The target is a ParE-like toxin domain protein from a type II toxin-antitoxin system of Bacillales, with the sequence: MSKDLLPYQLSKRAGKRLKKIRNSDQPLYQKMNEVITSIRIDPDIGEAKKGDLKGYSCVDVHHRGTNYEICYTVEENEEGELVLVVLLGPRENFYPELKRYLGL

The starting binder is a nanobody, with the sequence: EVQLVESGGGLVQPGRSLTLSCAASGFTVTNRVMGWYRQAPGKQRELVAAIRVRRTYYADSVKGRFTISRDNAKNSIYLQMNSLRPEDTALYYCAKLSSGGARVGENAKADYWGQGTQVTVSS

Modelled complex:
Amino acid sequence: MSKDLLPYQLSKRAGKRLKKIRNSDQPLYQKMNEVITSIRIDPDIGEAKKGDLKGYSCVDVHHRGTNYEICYTVEENEEGELVLVVLLGPRENFYPELKRYLGL
Amino acid sequence: EVQLVESGGGLVQPGRSLTLSCAASGFTVTNRVMGWYRQAPGKQRELVAAIRVRRTYYADSVKGRFTISRDNAKNSIYLQMNSLRPEDTALYYCAKLSSGGARVGENAKADYWGQGTQVTVSS
């Protein structure tokens, strides 16, 4: 039986970064995709953000001494809920960049 | 047109079991937050159980006795109610819950619900 998991999309920026990661650090690429799959199975695993980022959630990814973040939200359309991965990358300067990308 | 049609209610003795069913039309239950509410006479409507993908929520009063499930092929959700007690007596509503902001079970709002099915637990 296939597992129940939500459909998902990557933002343009998240997609570009994931492609760069695939080309430069295949193990991190695989780990990022595994975490995205976990979010699609249970979107409640992320840390819900507050304040300006209310409605977004993030998951930490530790890889070879560096901490990365994956930030996502859940949208709903005619076909149901959809995970939108908004930004992913190193934790350093992540939240200021996320706020600028969202126009906050 | 969105419809949620509950069935399976009835009069049962304490300790017995019932299965409630909810057939949805006008939308699919696949990949949506679905739940069951109940309202006893003179009380506020309360969320009893909810399901999002594989995560479930249960009110403390029903944990271990009630089980929510979903059948995407039949576009339906169910509530298996075991070890029924007189305090479970209520009108039970199937609902499609809002997916915004809150985790499943936290101040969830219903976008749609049906007319309900009566469950009466009495000796």

The site brings together the target's N-terminal loop around L6, a largely helical stretch from R40 to I45, and the strands and loop around E76 to E81. Numbering is sequential along each chain rather than by an antibody scheme. All structures and binding effects described here are computed, not measured. Each variant alters the incumbent, the best binder so far, and is compared with it.

The first substitution is R to E at position 52, in CDR2, where arginine rests against target P43 and forms salt bridges with D44 and E81. The variant comes out far behind in the prediction. No reliable pose emerges, plausibly because a carboxylate now faces acidic neighbours.

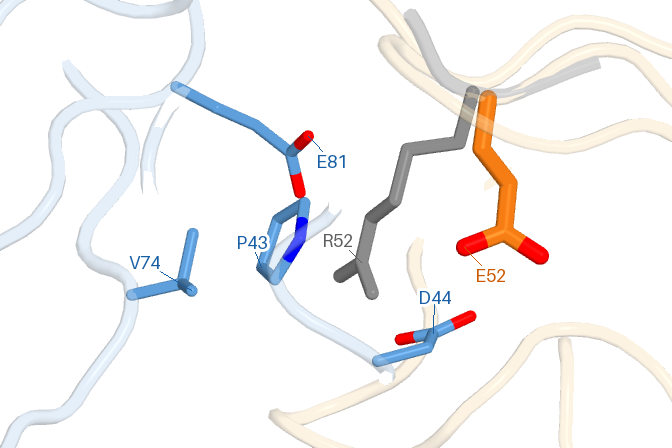
R to E at position 52, overlaid on the earlier pose near P43, D44 and E81, with the old side chain gray, the new one orange and target residues blue. Dashes in these pictures mark polar contacts in a single prediction; only those that persist from model to model count as bonds in the text.

In CDR3, R to K at position 103 replaces an arginine that touches target D44 and hydrogen-bonds to the backbone of D44 and G46. This is predicted to boost binding, and the variant becomes the incumbent. Lysine keeps the charge and the D44 contacts but loses the G46 bond, while binder S99 gains contact with target E76. These shifts do not clearly explain the gain.

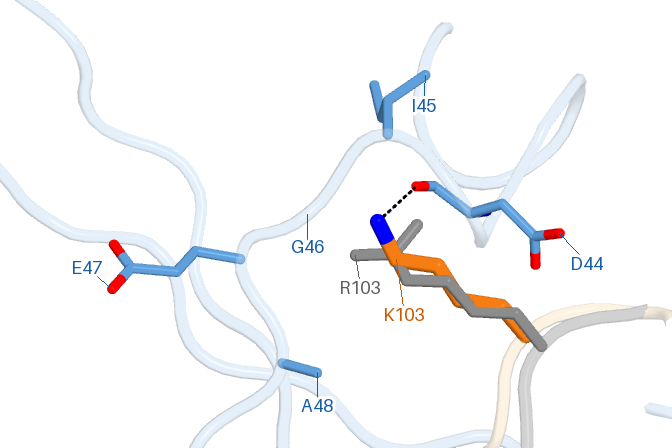
R to K at position 103, beside target D44 and G46.

R to Q at position 32 alters a CDR1 arginine that pairs with target E76, bonds to the E78 backbone and lies against G80. Predicted binding diminishes sharply. The complex cannot be modelled with confidence, perhaps because neutral glutamine cannot supply the salt bridge.

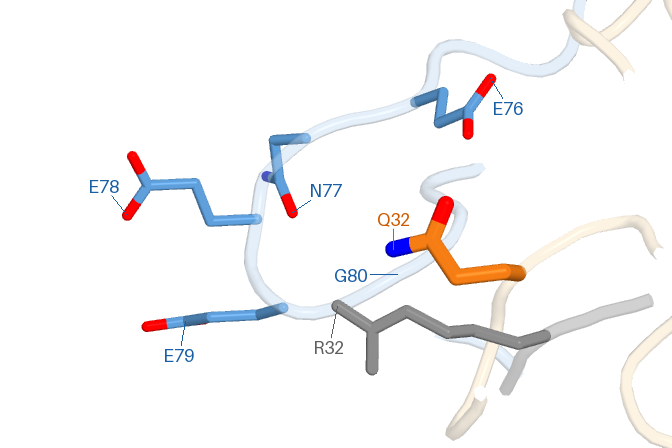
R to Q at position 32, with target E76 to G80.

R to K at position 32 offers a different cation to the same partners, target E76, E78 and G80. It too comes out far behind in the prediction, without a dependable pose. Charge alone seems insufficient: arginine's longer reach and branched guanidinium group may let it engage carboxylate and backbone together.

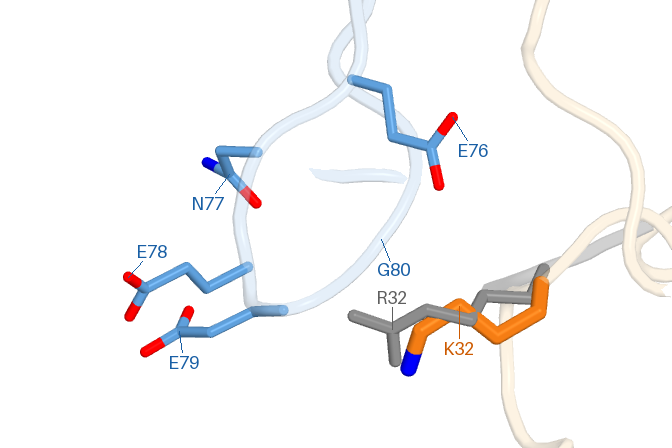
R to K at position 32, with target E76 to G80.

One CDR3 variant combines K to Y at position 96 with S to I at position 99. The lysine forms a salt bridge with target E76, while the serine touches E76 and hydrogen-bonds to E81. Together the substitutions are predicted to diminish binding greatly, and the pose becomes uncertain. Removing partners for these glutamates is a likely cause, though neither change is isolated.

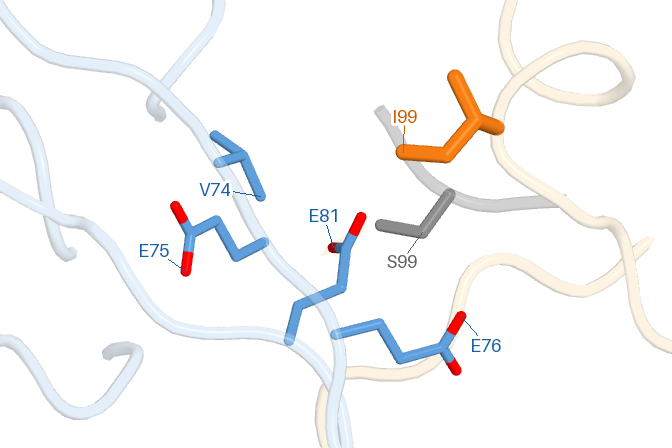
S to I at position 99, overlaid on the earlier pose near target E76 and E81.

V to R at position 53 replaces a CDR2 valine nestled against target D4, L6 and I41. The variant falls far behind in the prediction. Arginine bonds to the D4 backbone and still touches L6, but leaves I41. Binder N31, R52 and R54 also lose their packing against target L6, P43 and I41, respectively. The long side chain seems to disturb the local fit, outweighing new hydrogen bonds from binder K103 and N107 to target G46 and K54.

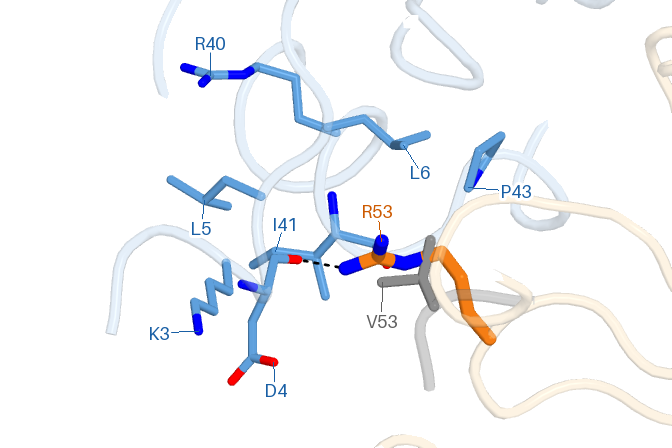
R in place of V at position 53, among target D4, L6 and I41.

With S to K at position 99, the serine beside target E76 and E81 changes on its own. Computed binding diminishes steeply, and no trustworthy pose is found. Although the charge is complementary, there may be too little room for lysine.

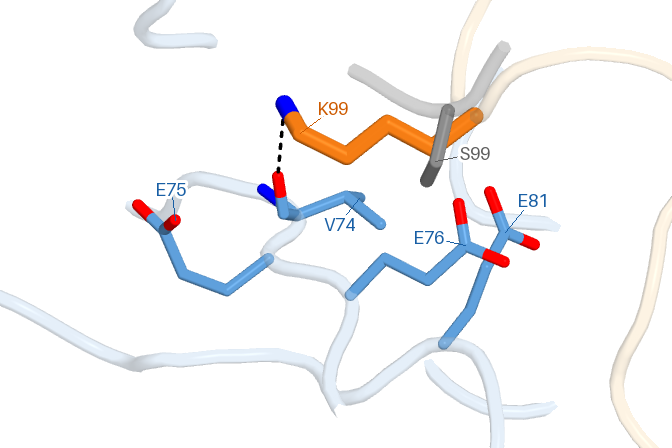
S to K at position 99, near target E76 and E81.

V to H at position 53 puts a ring where valine meets target D4, L6 and I41. The prediction leaves this variant far behind, with its placement unresolved. Like arginine, histidine may be too large or polar for this partly hydrophobic spot.

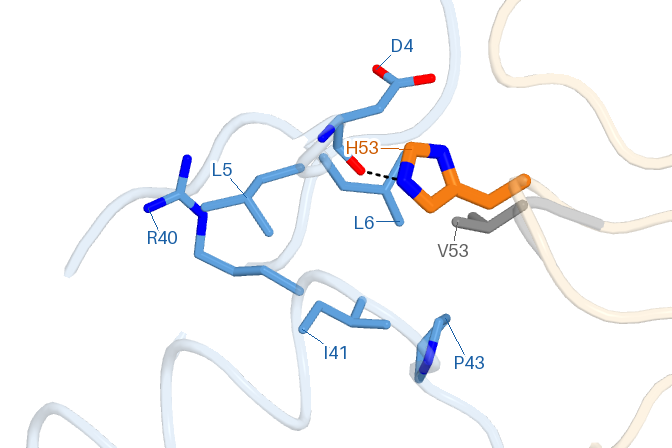
V to H at position 53, among target D4, L6 and I41.

Another variant pairs N to Q at position 31 with S to R at position 99. The CDR1 asparagine touches target L6 and shares a backbone hydrogen bond with E81; the serine contacts E76 and E81. The pair is predicted to diminish binding greatly and yields no convincing complex. Crowding at position 99 would fit the lysine result, but glutamine may contribute.

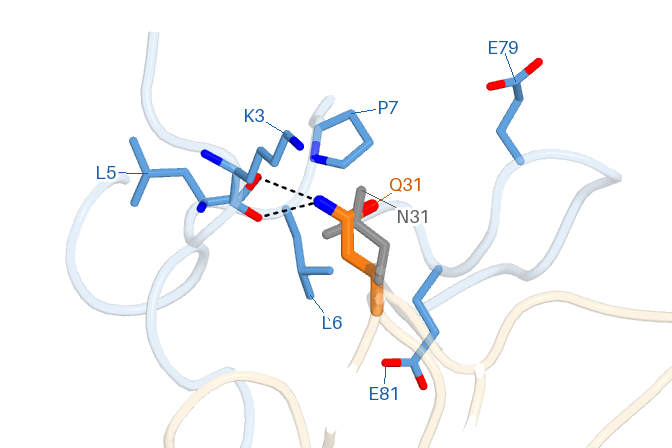
N to Q at position 31, near target L6, P7 and E81.

V to F at position 53 comes with K to R at position 103, changing the valine against target D4, L6 and I41 and the lysine against D44. This variant comes out far behind in the prediction and lacks a reliable pose. Restoring arginine undoes an earlier gain, and phenylalanine probably adds a problem of bulk.

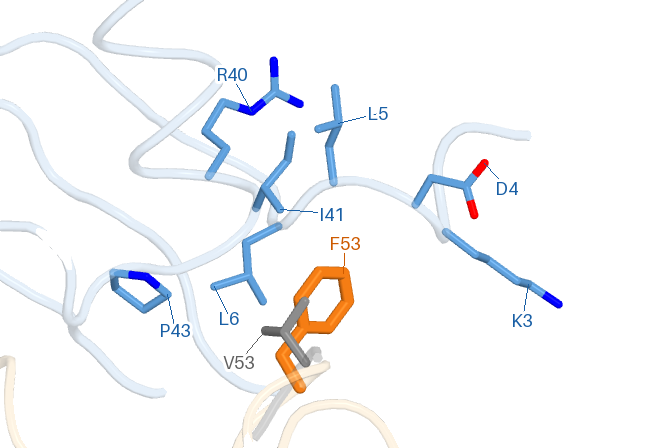
V to F at position 53, among target D4, L6 and I41.

R to Y at position 54 and K to L at position 103 replace a CDR2 arginine lying against target I41 and the lysine bonded to the D44 backbone. Modelled binding is greatly diminished, and the binder cannot be placed confidently. Losing positive charge near an acidic surface may be responsible, but each substitution's share is unknown.

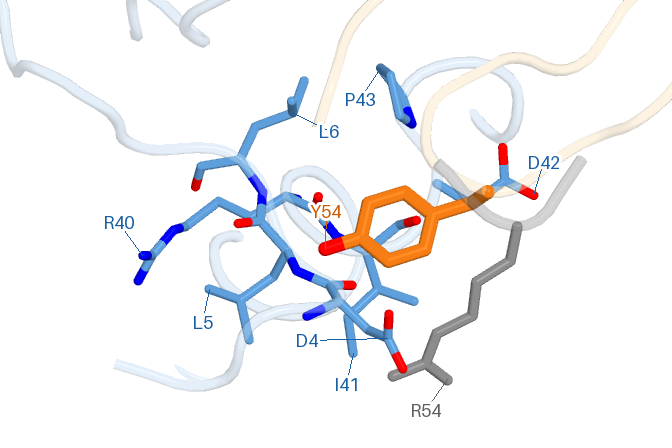
R to Y at position 54, overlaid on the earlier pose near target D4 and I41.

R to E at position 55 reverses the charge of a CDR2 residue that forms salt bridges with target D42 and D44. The result is far behind in the prediction. No credible pose remains, consistent with repulsion between the glutamate and these aspartates.

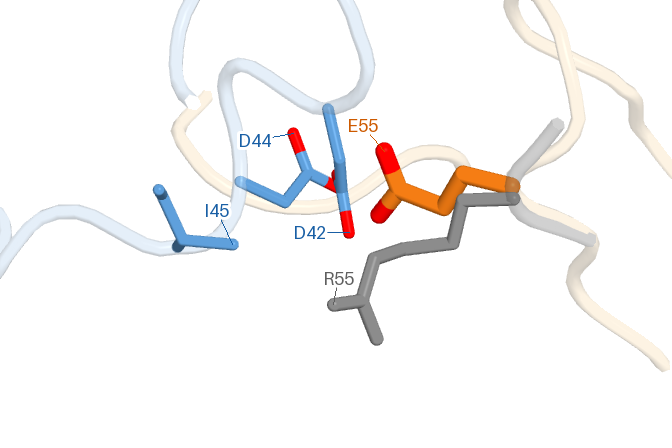
R to E at position 55, overlaid on the earlier pose near target D42 and D44.

R to A at position 54 with R to G at position 55 trims the side chains that meet target I41, D42 and D44. This is predicted to diminish binding severely, leaving the arrangement uncertain. Loss of the R55 salt bridges is a plausible reason, although the alanine or glycine's flexibility could also matter.

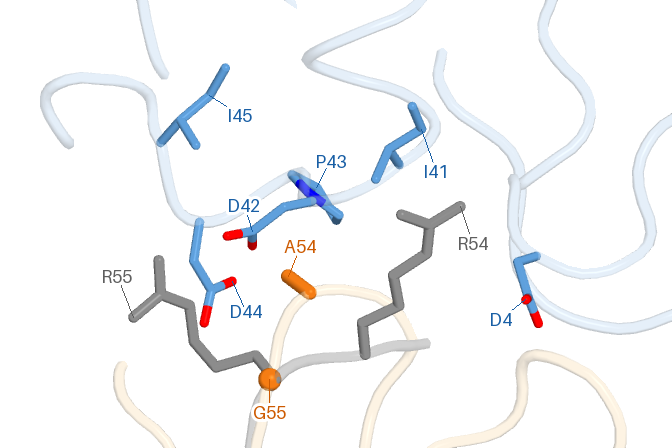
R to A at position 54 and R to G at position 55, overlaid on the earlier pose near target I41, D42 and D44.

N to H at position 31 accompanies R to N at position 54. The original asparagine contacts target L6 and the E81 backbone, and the arginine touches I41. The variant comes out ahead in the prediction and becomes the incumbent. H31 keeps the old contacts, reaches target P7, and hydrogen-bonds to D4 and the L5 backbone. N54 lies against target K3 and bonds to the backbone of D4 and I41. A closer hold on the target's N-terminal loop may explain the gain, which cannot be assigned to either substitution alone.

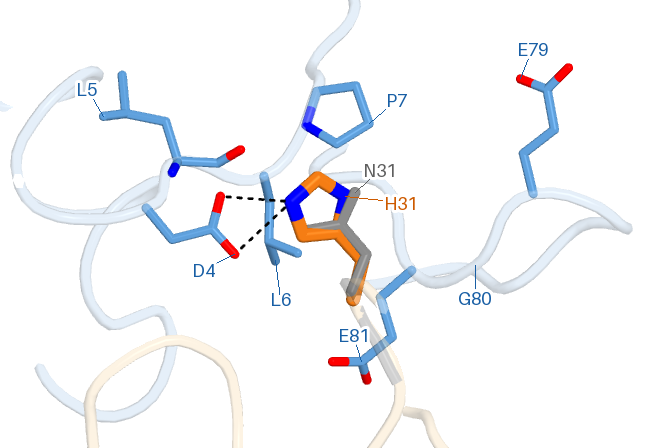
N to H at position 31, beside target D4 to P7 and E81.

R to Y at position 32 exchanges the arginine that now engages target E76, G80 and the backbone of N77 and E78. Predicted binding diminishes greatly. Tyrosine touches E76 and G80 and bonds to the backbone of N77, E78 and G80, but the salt bridge is gone. Binder H31 gains a bond to the target's E79 backbone while losing D4, L5 and L6. Hydrogen bonding without arginine's charge appears insufficient here.

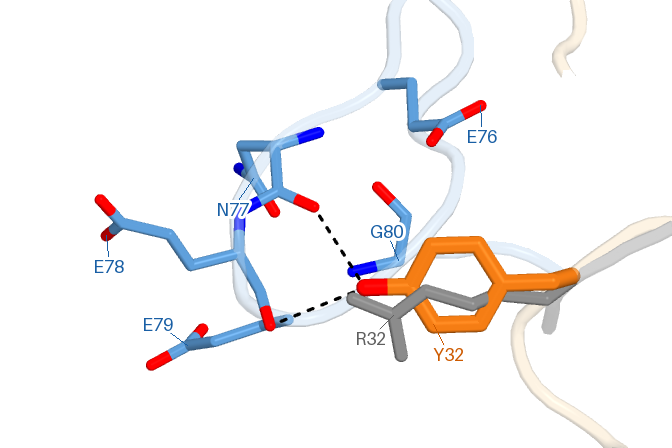
R to Y at position 32, with target E76 to G80.

G to V at position 101 adds a side chain to a CDR3 residue with no consistent target contact. The substitution is predicted to boost binding and is kept. Valine settles against target G55, Y56, S57 and T73, while binder H31 trades packing against target P7 for D4. The benefit probably comes from burying additional surface along the target's strands.

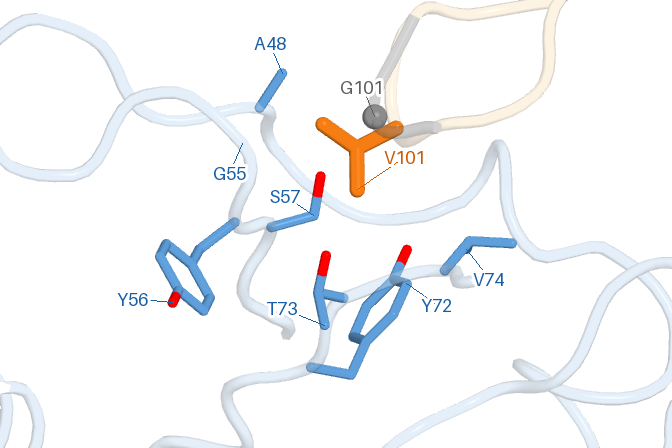
G to V at position 101, against target G55, Y56, S57 and T73.

This variant is the best overall. It carries H31, N54, V101 and K103, and comes out far ahead of the starting design in the prediction. Its sequence is: EVQLVESGGGLVQPGRSLTLSCAASGFTVTHRVMGWYRQAPGKQRELVAAIRVNRTYYADSVKGRFTISRDNAKNSIYLQMNSLRPEDTALYYCAKLSSGVAKVGENAKADYWGQGTQVTVSS

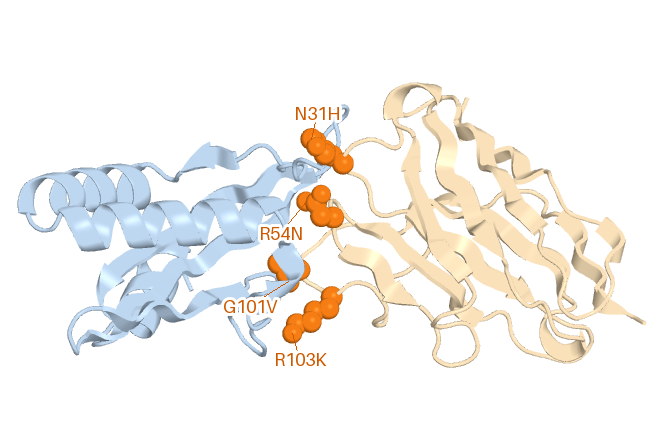
The final complex, with the target pale blue, the binder pale orange and side chains that differ from the start as orange spheres.

The predictions favor a binder that meets this target's acidic residues with well-placed positive charges: R32 and K96 at target E76, R52 at D44 and E81, and R55 at D42 and D44. The kind of cation matters, with arginine preferred at binder position 32 and lysine at 103. Around these charges, the predictions favor compact residues at positions 53 and 99, the hydrogen-bonding combination of H31 and N54 beside the target's N-terminal loop, and a small hydrophobic side chain at 101. They argue against acidic residues at 52 or 55, replacing the arginine at 32, and larger side chains in place of V53 or S99.